The starting design was an antibody Fv directed against the UPF0146 protein PF0123 from Pyrococcus furiosus. All structures and binding outcomes described here were computed, and none was measured experimentally.

Target sequence: MEALAELIKRKVPNEGLIIEVGVGFYLKVAKKLKEYGFNVVVVDINQEAVKNAIKERIPGFVDDVFNPNLKIYLKARAIYSIRPNPEIMMALLTLAKKVKVPLYIVPLSGDVPPREMKLINYKGISVYVWEP

Starting design: VH: QVQLVQSGAEVKKPGASVKVSCKASGYTFTNYYMHWVRQAPGQGLEWMGRIDPDDSNTKYAPRLQDRVTMTRDTSTSTVYMELSSLRSEDTAVYYCARPGIGSGLAYWGQGTTVTVSS VL: DVVMTQSPLSLPVTLGQPASISCKSSQSLQIALYINVLHWFQQRPGQSPRRLIYKASNRDSGVPDRFSGSGSGTDFTLKISRVEAEDVGVYYCMQSEELPLTFGQGTRLEIK

Computed backbone of the complex, before any changes:
């Protein structure tokens, strides 16, 4: 899964803002992006997930991807999500289009992301990408 | 503990080139950009550029773009900054610096004094 | 290029008194809700710069709590609540919103 951070590093300016939506309690990718020097923010509807990220020195916001506070994404250079359910994948694509930033999704095994997203196989993981 | 150790002071004549090294330790060298910043005597800080040690991708300050080259050697965890066609106004202390949290330059080398005089 | 303007450029202070340094940017440094990519550095005589504050208000490890940063958007402030002799040096703000990275002119803090 850390290969996702490497792919993002190759495609996105290092001084940019990267936002993880649906972070849950899995922080390894966000932490790796911080090591690379990115500004990283995490978003989840679950308040406990956000509190966990903040304890680990990663800024976060409680927010609903189906009705997002767009100020969170003000100067985002990319959005990524790890194993979102199918409904969340559609909401993510809608959000990415609205704020005009690239979207990276690693889907749950067997789930098919929206047809507009392009598959990239990178170092043993399947990453679906949408670019404006 | 992150350490950035730079090469020693240099004295050059106008028109020459200088190559300053910065050896990194205490972290994964290829995971972080390395920036170069210089400071003329009694003056402020001027960003010169940065290199990604992973793939050698570079970005240079527009005012220096034609004269600066940054390279790296992953086997020695060292970055290099070369400035050509030296002028007296290039007399400065040259620093390498690595980003930390928030892309600020959290770690700095000890500096390398380069003097350009005829 | 983003222009960073510091004031004052020279700041004589009596030991134990507060000090305040202003930094203004030519464009907003806010990159997300509550995130401003403005950083403060201290350079003691003969030394390399040292980061004190990152992202406008976050104190680096080992930096005394008498140092604090505030502000957002285009206006930022570094404060020293009680100046000590070891605080002598030049203070710089820096933006990391876009390349080239740019610094303020510096504020020389001296004990009068």
């Amino acid at each position: 899964m850390e290969a996702l951070a490497e792919l993002i590093k190759r495609k996105v300016p290092n001084e940019g803002l990267i936002i993880e939506v649906g972070v849950g309690f899995y922080l390894k990718v966000a932490k790796k992006l911080k090591e690379y020097g990115f500004n990283v923010v995490v978003v989840d509807i679950n308040q406990e997930a956000v509190k966990n990220a903040i304890k680990e020195r990663i800024p976060g916001f409680v927010d609903d991807v189906f009705n997002p506070n767009l100020k969170i994404y003000l100067k985002a250079r990319a959005i990524y999500s790890i194993r979102p359910n199918p409904e969340i994948m559609m909401a993510l694509l809608t959000l990415a289009k609205k704020v005009k930033v690239p979207l990276y999704i690693v889907p749950l095994s067997g789930d098919v992301p929206p047809r507009e997203m392009k598959l990239i196989n990178y170092k043993g993981i399947s990453v679906y990408v949408w670019e404006p | 503990q992150v350490q950035l150790v730079q090469s020693g002071a240099e004295v050059k004549k106008p028109g020459a080139s200088v190559k300053v090294s910065c050896k990194a330790s205490g972290y994964t060298f290829t995971n972080y950009y390395m920036h170069w910043v210089r400071q003329a005597p009694g003056q402020g800080l001027e960003w010169m550029g940065r290199i990604d040690p992973d793939d050698s991708n570079t970005k240079y300050a527009p005012r220096l773009q034609d004269r600066v080259t940054m390279t790296r050697d992953t086997s020695t965890s060292t970055v290099y900054m070369e400035l050509s066609s030296l002028r007296s106004e290039d007399t400065a202390v040259y620093y390498c610096a690595r980003p930390g949290i928030g892309s600020g330059l959290a770690y700095w080398g000890q500096g390398t004094t380069v003097t350009v005089s005829s | 290029d983003v222009v960073m303007t510091q004031s004052p450029l020279s700041l004589p202070v009596t030991l134990g008194q507060p000090a305040s340094i202003s930094c203004k940017s030519s464009q907003s440094l806010q990159i997300a809700l509550y995130i401003n990519v403005l950083h403060w550095f201290q350079q003691r005589p003969g030394q390399s710069p040292r980061r004190l504050i990152y992202k406008a208000s976050n104190r680096d490890s080992g930096v005394p709590d008498r140092f604090s940063g505030s502000g957002s958007g285009t206006d930022f402030t570094l404060k020293i609540s009680r100046v000590e002799a070891e605080d002598v040096g030049v203070y710089y703000c820096m933006q990391s919103e876009e390349l080239p990275l740019t610094f303020g002119q510096g504020t020389r803090l001296e004990i009068k």

Residues are numbered sequentially along each chain, not by an antibody scheme. Binder residues carry the prefix VH or VL, and those without a prefix belong to the target.

In the starting model, CDR-H1 lay against a target helix and a nearby loop. VH Asn31 and VH Tyr32 rested on Tyr36 and Glu35 of the helix, while VH Tyr33 met Asn14 and VH His35 hydrogen-bonded to Glu15 in the loop. In CDR-H2, VH Asp52 formed a salt bridge with Lys9, and VH Asp54 with both Lys9 and Arg10. CDR-L1 covered a partly hydrophobic surface including Leu17, Phe61 and Leu74, and made backbone hydrogen bonds with Lys71 and Lys75. VL Glu97 in CDR-L3 added a salt bridge to Lys75.

## Variant 1: VL L33I

VL L33I, in CDR-L1, left predicted binding about the same. The leucine had contacted Phe61 and shared a backbone hydrogen bond with Lys71, whereas isoleucine kept only the Phe61 contact. New VH hydrogen bonds to Asn14 and Asn39 may have compensated. The starting design remained the parent, the best design so far and the basis for the next variant.

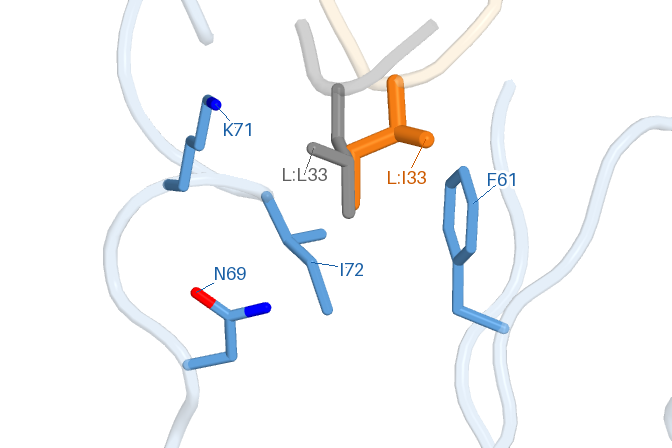
VL L33I is shown with the old side chain in gray, the new one in orange and target Phe61, Asn69, Lys71 and Ile72 in blue. In every panel, a dashed line is a polar contact in that particular model; the text counts only contacts that most of the models share.

## Variant 2: VH I101D

VH I101D, in CDR-H3, was predicted to strengthen binding. Isoleucine had only grazed Lys34 on the target helix, but aspartate formed a salt bridge with it. A carboxylate probably suited this charged neighbour better than a hydrocarbon did. The variant became the parent.

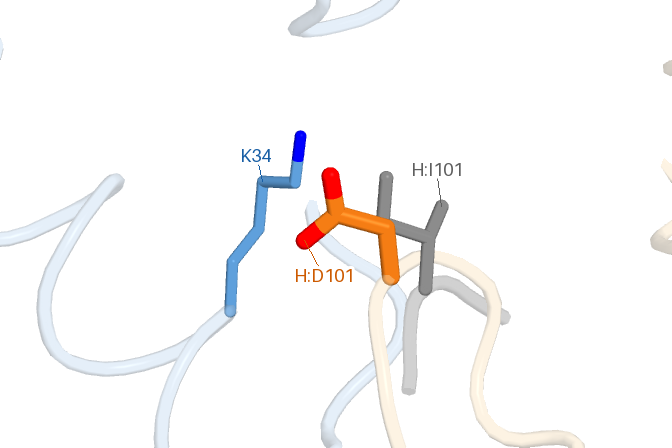
VH I101D is shown with target Lys34.

## Variant 3: VH S103P

With VH S103P in CDR-H3, computed binding went down. The serine had hydrogen-bonded to Asn39, while proline merely lay against Glu15 and Asn39. Proline has neither a hydroxyl nor a backbone NH to donate, which may explain the cost. Serine was retained.

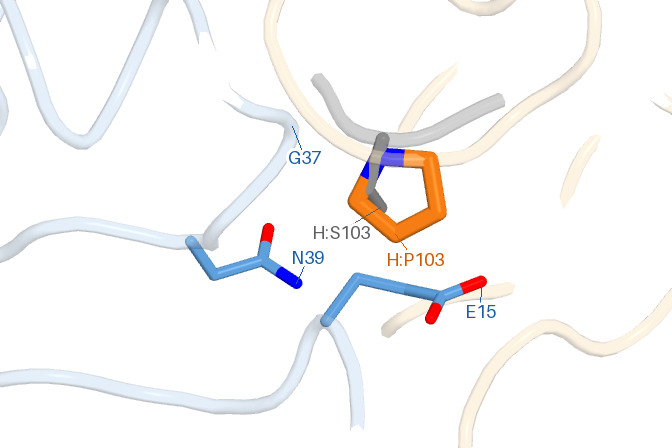
VH S103P is shown with target Glu15, Gly37 and Asn39.

## Variant 4: VH Y32N + VL K55N

The variant carrying VH Y32N + VL K55N was predicted to bind more tightly. Where tyrosine had leaned on Glu35, VH Asn32 hydrogen-bonded to the backbone of Glu35 and Tyr36, a task well suited to a short amide. In CDR-L2, VL Asn55 preserved the lysine's hydrogen bond to Asn39. Both mutations were carried forward, although their contributions could not be separated.

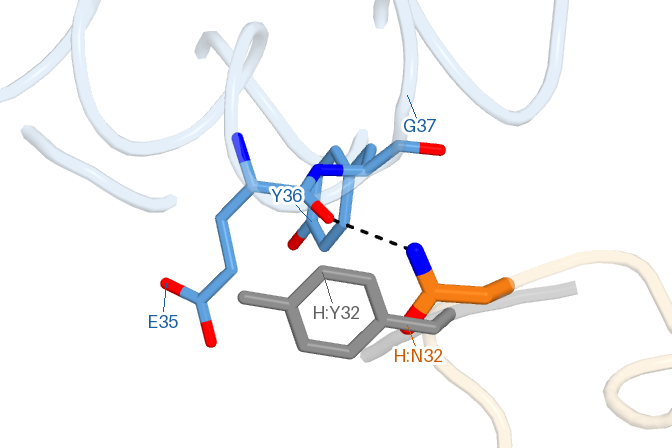
VH Y32N is shown with target Glu35, Tyr36 and Gly37.

## Variant 5: VH R50N + VH G102T

VH R50N + VH G102T, in CDR-H2 and CDR-H3, was predicted to weaken binding. Both original residues had made only marginal contact, whereas VH Asn50 hydrogen-bonded to Asn14 and the VH Thr102 backbone to Asn39. However, the salt bridge from VH Asp101 to Lys34 disappeared, along with packing at Glu15 and Leu17. These losses may have outweighed the new bonds, and the pair was dropped.

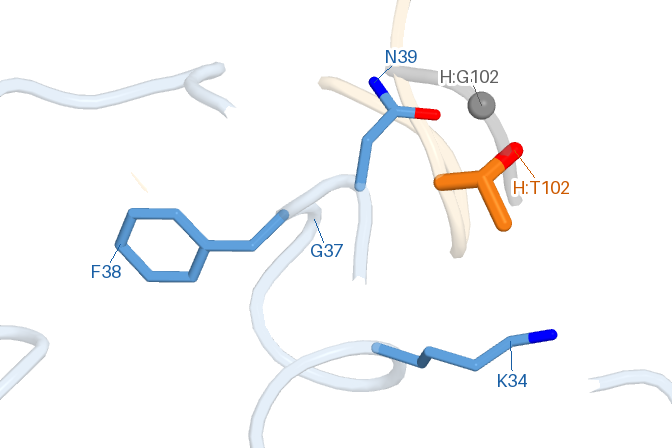
VH G102T is shown with target Lys34, Gly37, Phe38 and Asn39.

## Variant 6: VH N32Y + VL I31L

For VH N32Y + VL I31L, predicted binding was much weaker. Restoring VH Tyr32 exchanged the hydrogen bonds to the Glu35 and Tyr36 backbone for packing on Glu35. In CDR-L1, VL Leu31 kept the isoleucine's contacts with Asn39 and Lys75, adding Leu17 and a backbone bond to Lys75, while VL Asn55 lost its bond to Asn39. The result was consistent with a useful role for VH Asn32, but the leucine could also have contributed. Neither mutation was kept.

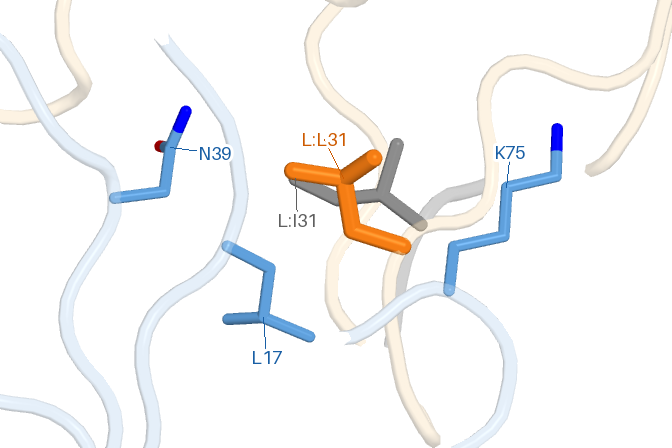
VL I31L is shown with target Leu17, Asn39 and Lys75.

## Variant 7: VL Y54E

The framework mutation VL Y54E was expected to hurt binding. Tyrosine had brushed Arg57, and glutamate found no stable partner despite its complementary charge. The VH Asp101 bridge to Lys34 and the VL Asn55 bond to Asn39 were lost as other contacts formed, suggesting an indirect effect. The parent was unchanged.

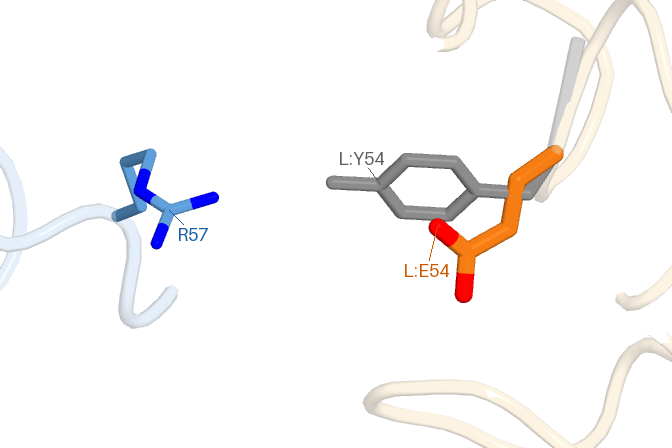
VL Y54E is shown with target Arg57.

## Variant 8: VH Y33F

With VH Y33F in CDR-H1, computed binding went up. In the parent, tyrosine had hydrogen-bonded to the Pro13 backbone and rested against Glu15. Phenylalanine gave up that bond and lay against both Asn14 and Glu15, so removing the hydroxyl may have let the ring settle better on this loop. The mutation was carried forward.

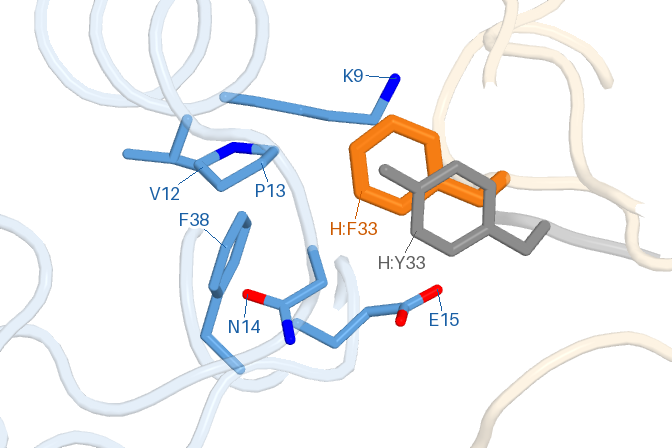
VH Y33F is shown with target Lys9, Pro13, Asn14 and Glu15.

## Variant 9: VH S103P + VL L99F

VH S103P + VL L99F made little difference to predicted binding. Proline stayed against Asn39 but lacked the serine's Glu15 contact and its hydrogen bonds to Gly37 and Asn39. In CDR-L3, VL Phe99 contacted Asn14 as leucine had. Proline alone had been unfavorable, so the phenylalanine or the altered parent may have offset it. The pair was not adopted.

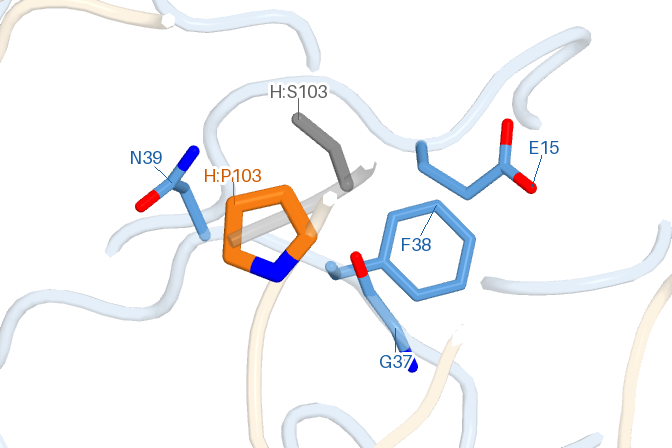
VH S103P is shown with target Glu15, Gly37, Phe38 and Asn39.

## Variant 10: VL S28Q

With VL S28Q in CDR-L1, predicted binding was probably weaker. Serine and glutamine both only skimmed Lys75, so the local contacts offered no explanation. Farther away, CDR-H1 lost hydrogen bonds to Lys9 and Tyr36, while VH Asp55 gained a salt bridge to Arg10. Serine stayed.

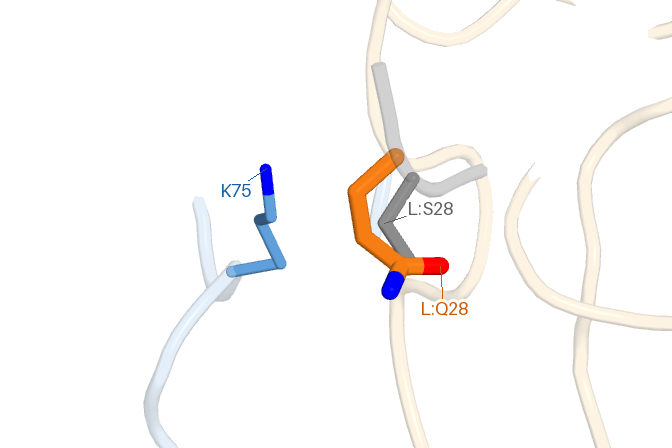
VL S28Q is shown with target Lys75.

## Variant 11: VH D52N + VL E97Y

VH D52N + VL E97Y was predicted to strengthen binding. VH Asn52 replaced the salt bridge to Lys9 with a hydrogen bond. VL Tyr97 gave up the salt bridge that glutamate had made with Arg77 in the parent, kept the backbone bond to it, and both packed against and hydrogen-bonded to Lys75. A tyrosine ring can lie along the hydrocarbon part of a lysine, and a neutral amide may have eased charge crowding in the acidic CDR-H2. Either could have mattered, and both entered the parent.

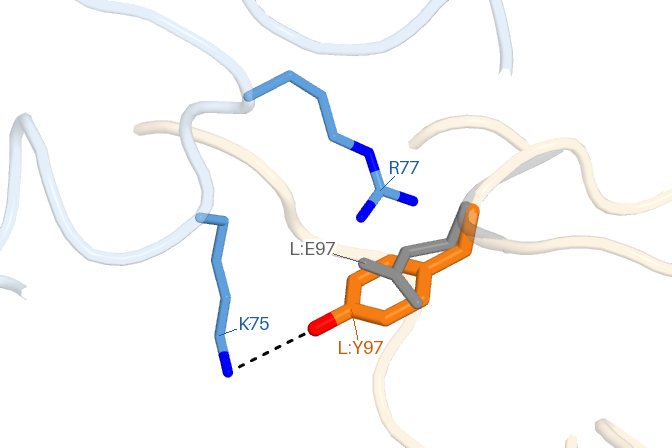
VL E97Y is shown with target Lys75 and Arg77.

## Variant 12: VH H35Y + VH P99I

The variant with VH H35Y + VH P99I was predicted to bind more weakly. VH Tyr35 kept the histidine's hydrogen bond to Glu15 and added packing, while VH Ile99 in CDR-H3 reached Gly37 as well as Glu15. CDR-H2 lost contacts with Glu6 and Arg10. Extra bulk or the loss of proline's rigidity may have disturbed the fit, and the pair was discarded.

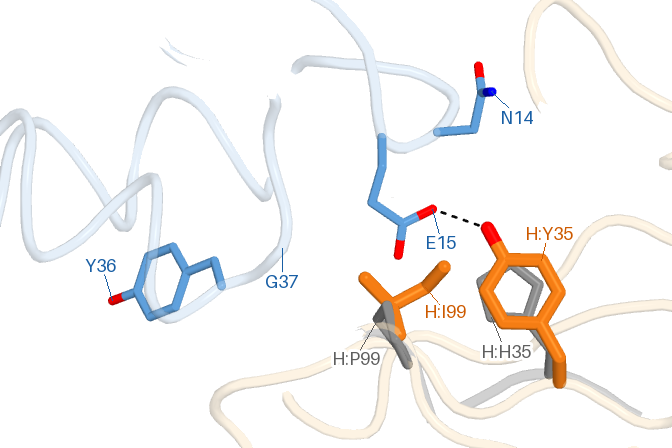
VH H35Y + VH P99I is shown with target Asn14, Glu15, Tyr36 and Gly37.

## Variant 13: VH S103H + VL S96Y

With VH S103H + VL S96Y, computed binding went down sharply. VH Ser103 had fitted among Glu15, Gly37 and Asn39. Histidine also reached Asn14, Gly16 and Phe38, but the Fv shifted on the target and CDR-H1 lost contacts with Lys9 and Glu35. VL Tyr96 in CDR-L3, like the serine before it, hardly met the target. The larger side chains may have displaced the binder, and neither was kept.

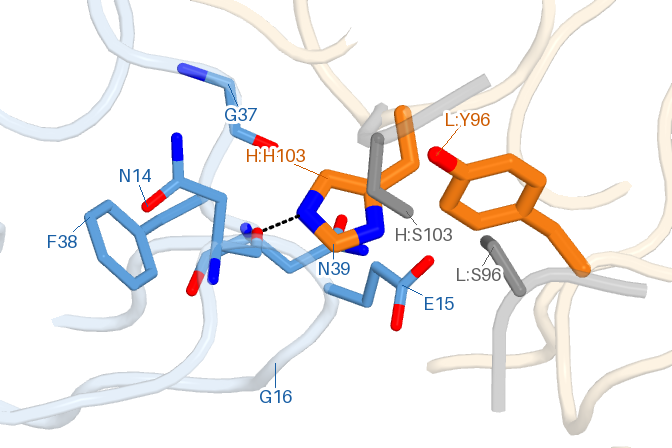
VH S103H + VL S96Y is shown with target Asn14 to Gly16 and Gly37 to Asn39.

## Variant 14: VH S103K

VH S103K was predicted to weaken binding greatly. No reliable arrangement of the complex emerged, so the lysine's contacts could not be assigned. A long, charged side chain plausibly did not fit where serine had bonded to Gly37 and Asn39. The parent stood.

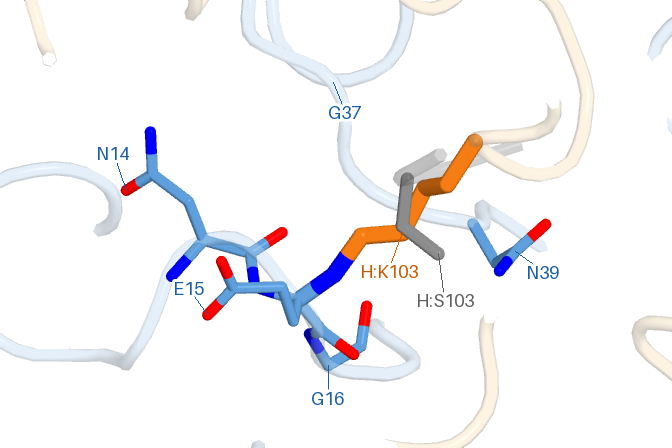
VH S103K is shown with target Asn14, Glu15, Gly37 and Asn39.

## Variant 15: VH F33N

After VH F33N, computed binding was essentially unchanged. Phenylalanine had lain against Lys9, Asn14 and Glu15, whereas asparagine kept the Glu15 contact and hydrogen-bonded to Glu15 and the Pro13 backbone. Polar bonds apparently could stand in for the ring's packing. Phenylalanine remained in the parent.

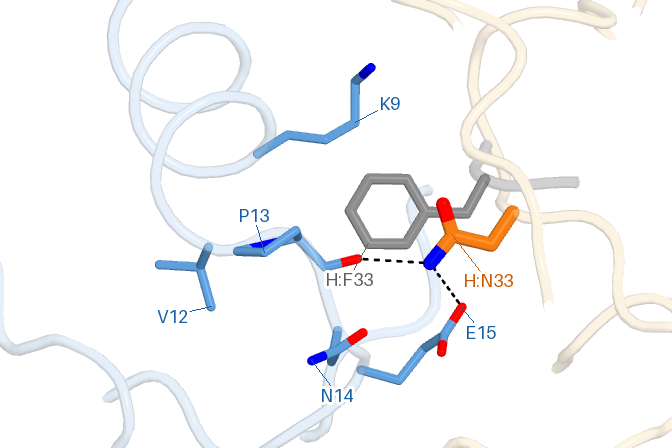
VH F33N is shown with target Lys9 and Val12 to Glu15.

## Variant 16: VH N31D + VH S103N

VH N31D + VH S103N was expected to hurt binding. VH Asp31 still contacted Tyr36 but lost the hydrogen bond to Glu35, as might be anticipated between two carboxylates. VH Asn103 retained the backbone bond with Gly37, lost the bond to Asn39 and touched Asn14 instead of Glu15. Either mutation could have been responsible, and both were dropped.

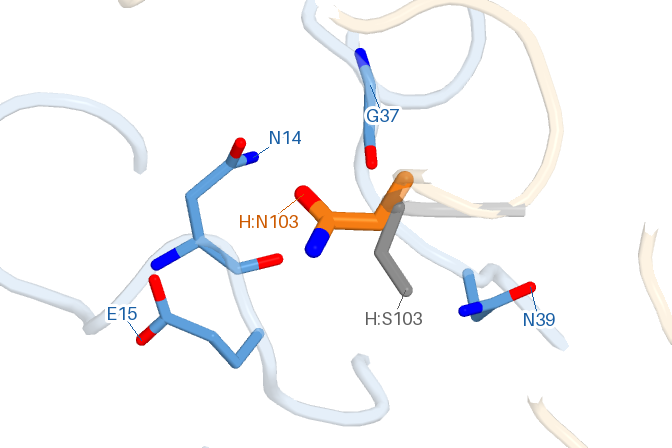
VH S103N is shown with target Asn14, Glu15, Gly37 and Asn39.

## Variant 17: VH D101Q

For VH D101Q, predicted binding was weaker. Glutamine lay against Lys34 but could not reproduce the salt bridge. Since aspartate had now outperformed both a hydrophobic and a neutral polar residue, its charge was the likely advantage, and it was retained.

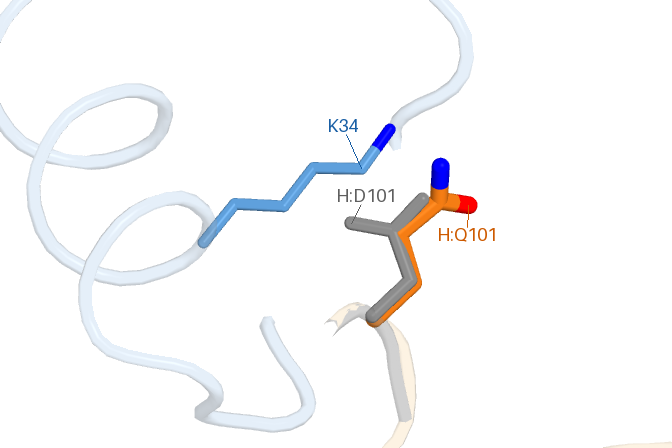
VH D101Q is shown with target Lys34.

## Variant 18: VH S103Y

The VH S103Y variant was predicted to bind far more weakly. Tyrosine spread across Gly37, Phe38 and Asn39 and bonded to the backbone of Phe38 and Val40. The serine's hydrogen bonds were lost, however, as was packing elsewhere at Glu6, Lys9 and Arg10. Bulk here again seemed to disrupt the wider interface, and the mutation was rejected.

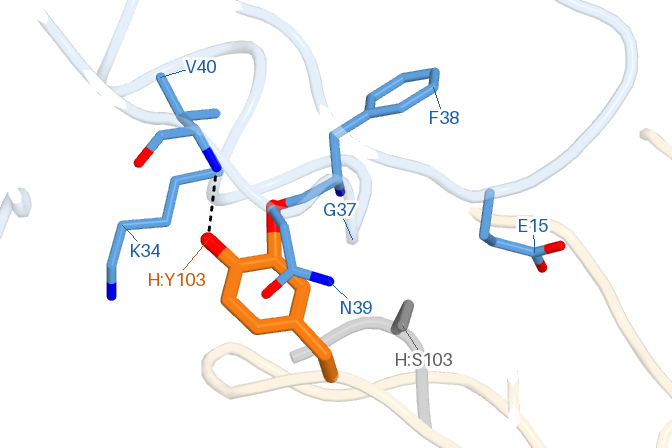
VH S103Y is shown with target Glu15, Lys34 and Gly37 to Val40.

## The final design and the target's preferences

The best design was variant 11, which carried VH Y32N + VH Y33F + VH D52N + VH I101D + VL K55N + VL E97Y. Its predicted binding was much stronger than that of the starting design, and its interface was modelled with confidence.

Final design: VH: QVQLVQSGAEVKKPGASVKVSCKASGYTFTNNFMHWVRQAPGQGLEWMGRINPDDSNTKYAPRLQDRVTMTRDTSTSTVYMELSSLRSEDTAVYYCARPGDGSGLAYWGQGTTVTVSS VL: DVVMTQSPLSLPVTLGQPASISCKSSQSLQIALYINVLHWFQQRPGQSPRRLIYNASNRDSGVPDRFSGSGSGTDFTLKISRVEAEDVGVYYCMQSYELPLTFGQGTRLEIK

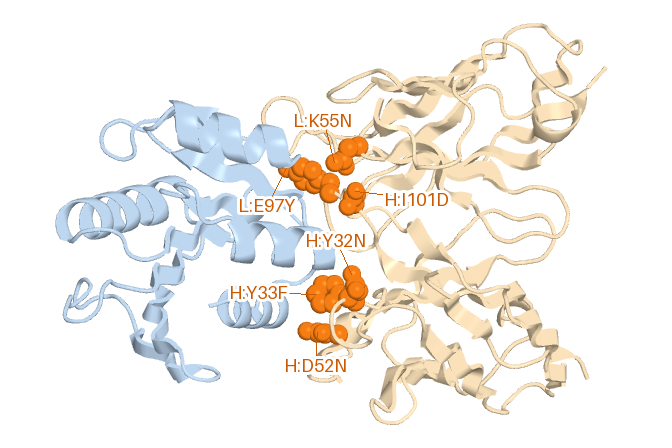
The final complex is shown with the target in pale blue, the binder in pale orange and the side chains that differ from the start as orange spheres.

In CDR-H3, the predictions favored aspartate at VH 101 facing Lys34, and a small hydrogen-bonding residue, serine, at VH 103 beside Gly37 and Asn39. In CDR-H1, they favored phenylalanine over tyrosine at VH 33, with asparagine about as good as phenylalanine. Support for asparagine at VH 32, VH 52 and VL 55, and for tyrosine at VL 97 against Lys75, came only from paired mutations. The modelled interface also rested on VH His35 bonding to Glu15, VH Asp54 pairing with Arg10, and hydrophobic side chains at VL 31 to 33 covering Leu17 and Phe61.

The predictions argued most strongly against large side chains at VH 103, and against tyrosine at VH 32 combined with leucine at VL 31. They also disfavored removing the charge at VH 101, placing glutamate at VL 54, and enlarging VH 35 and VH 99 together. Extra local contacts often failed to improve computed binding when established contacts elsewhere were lost.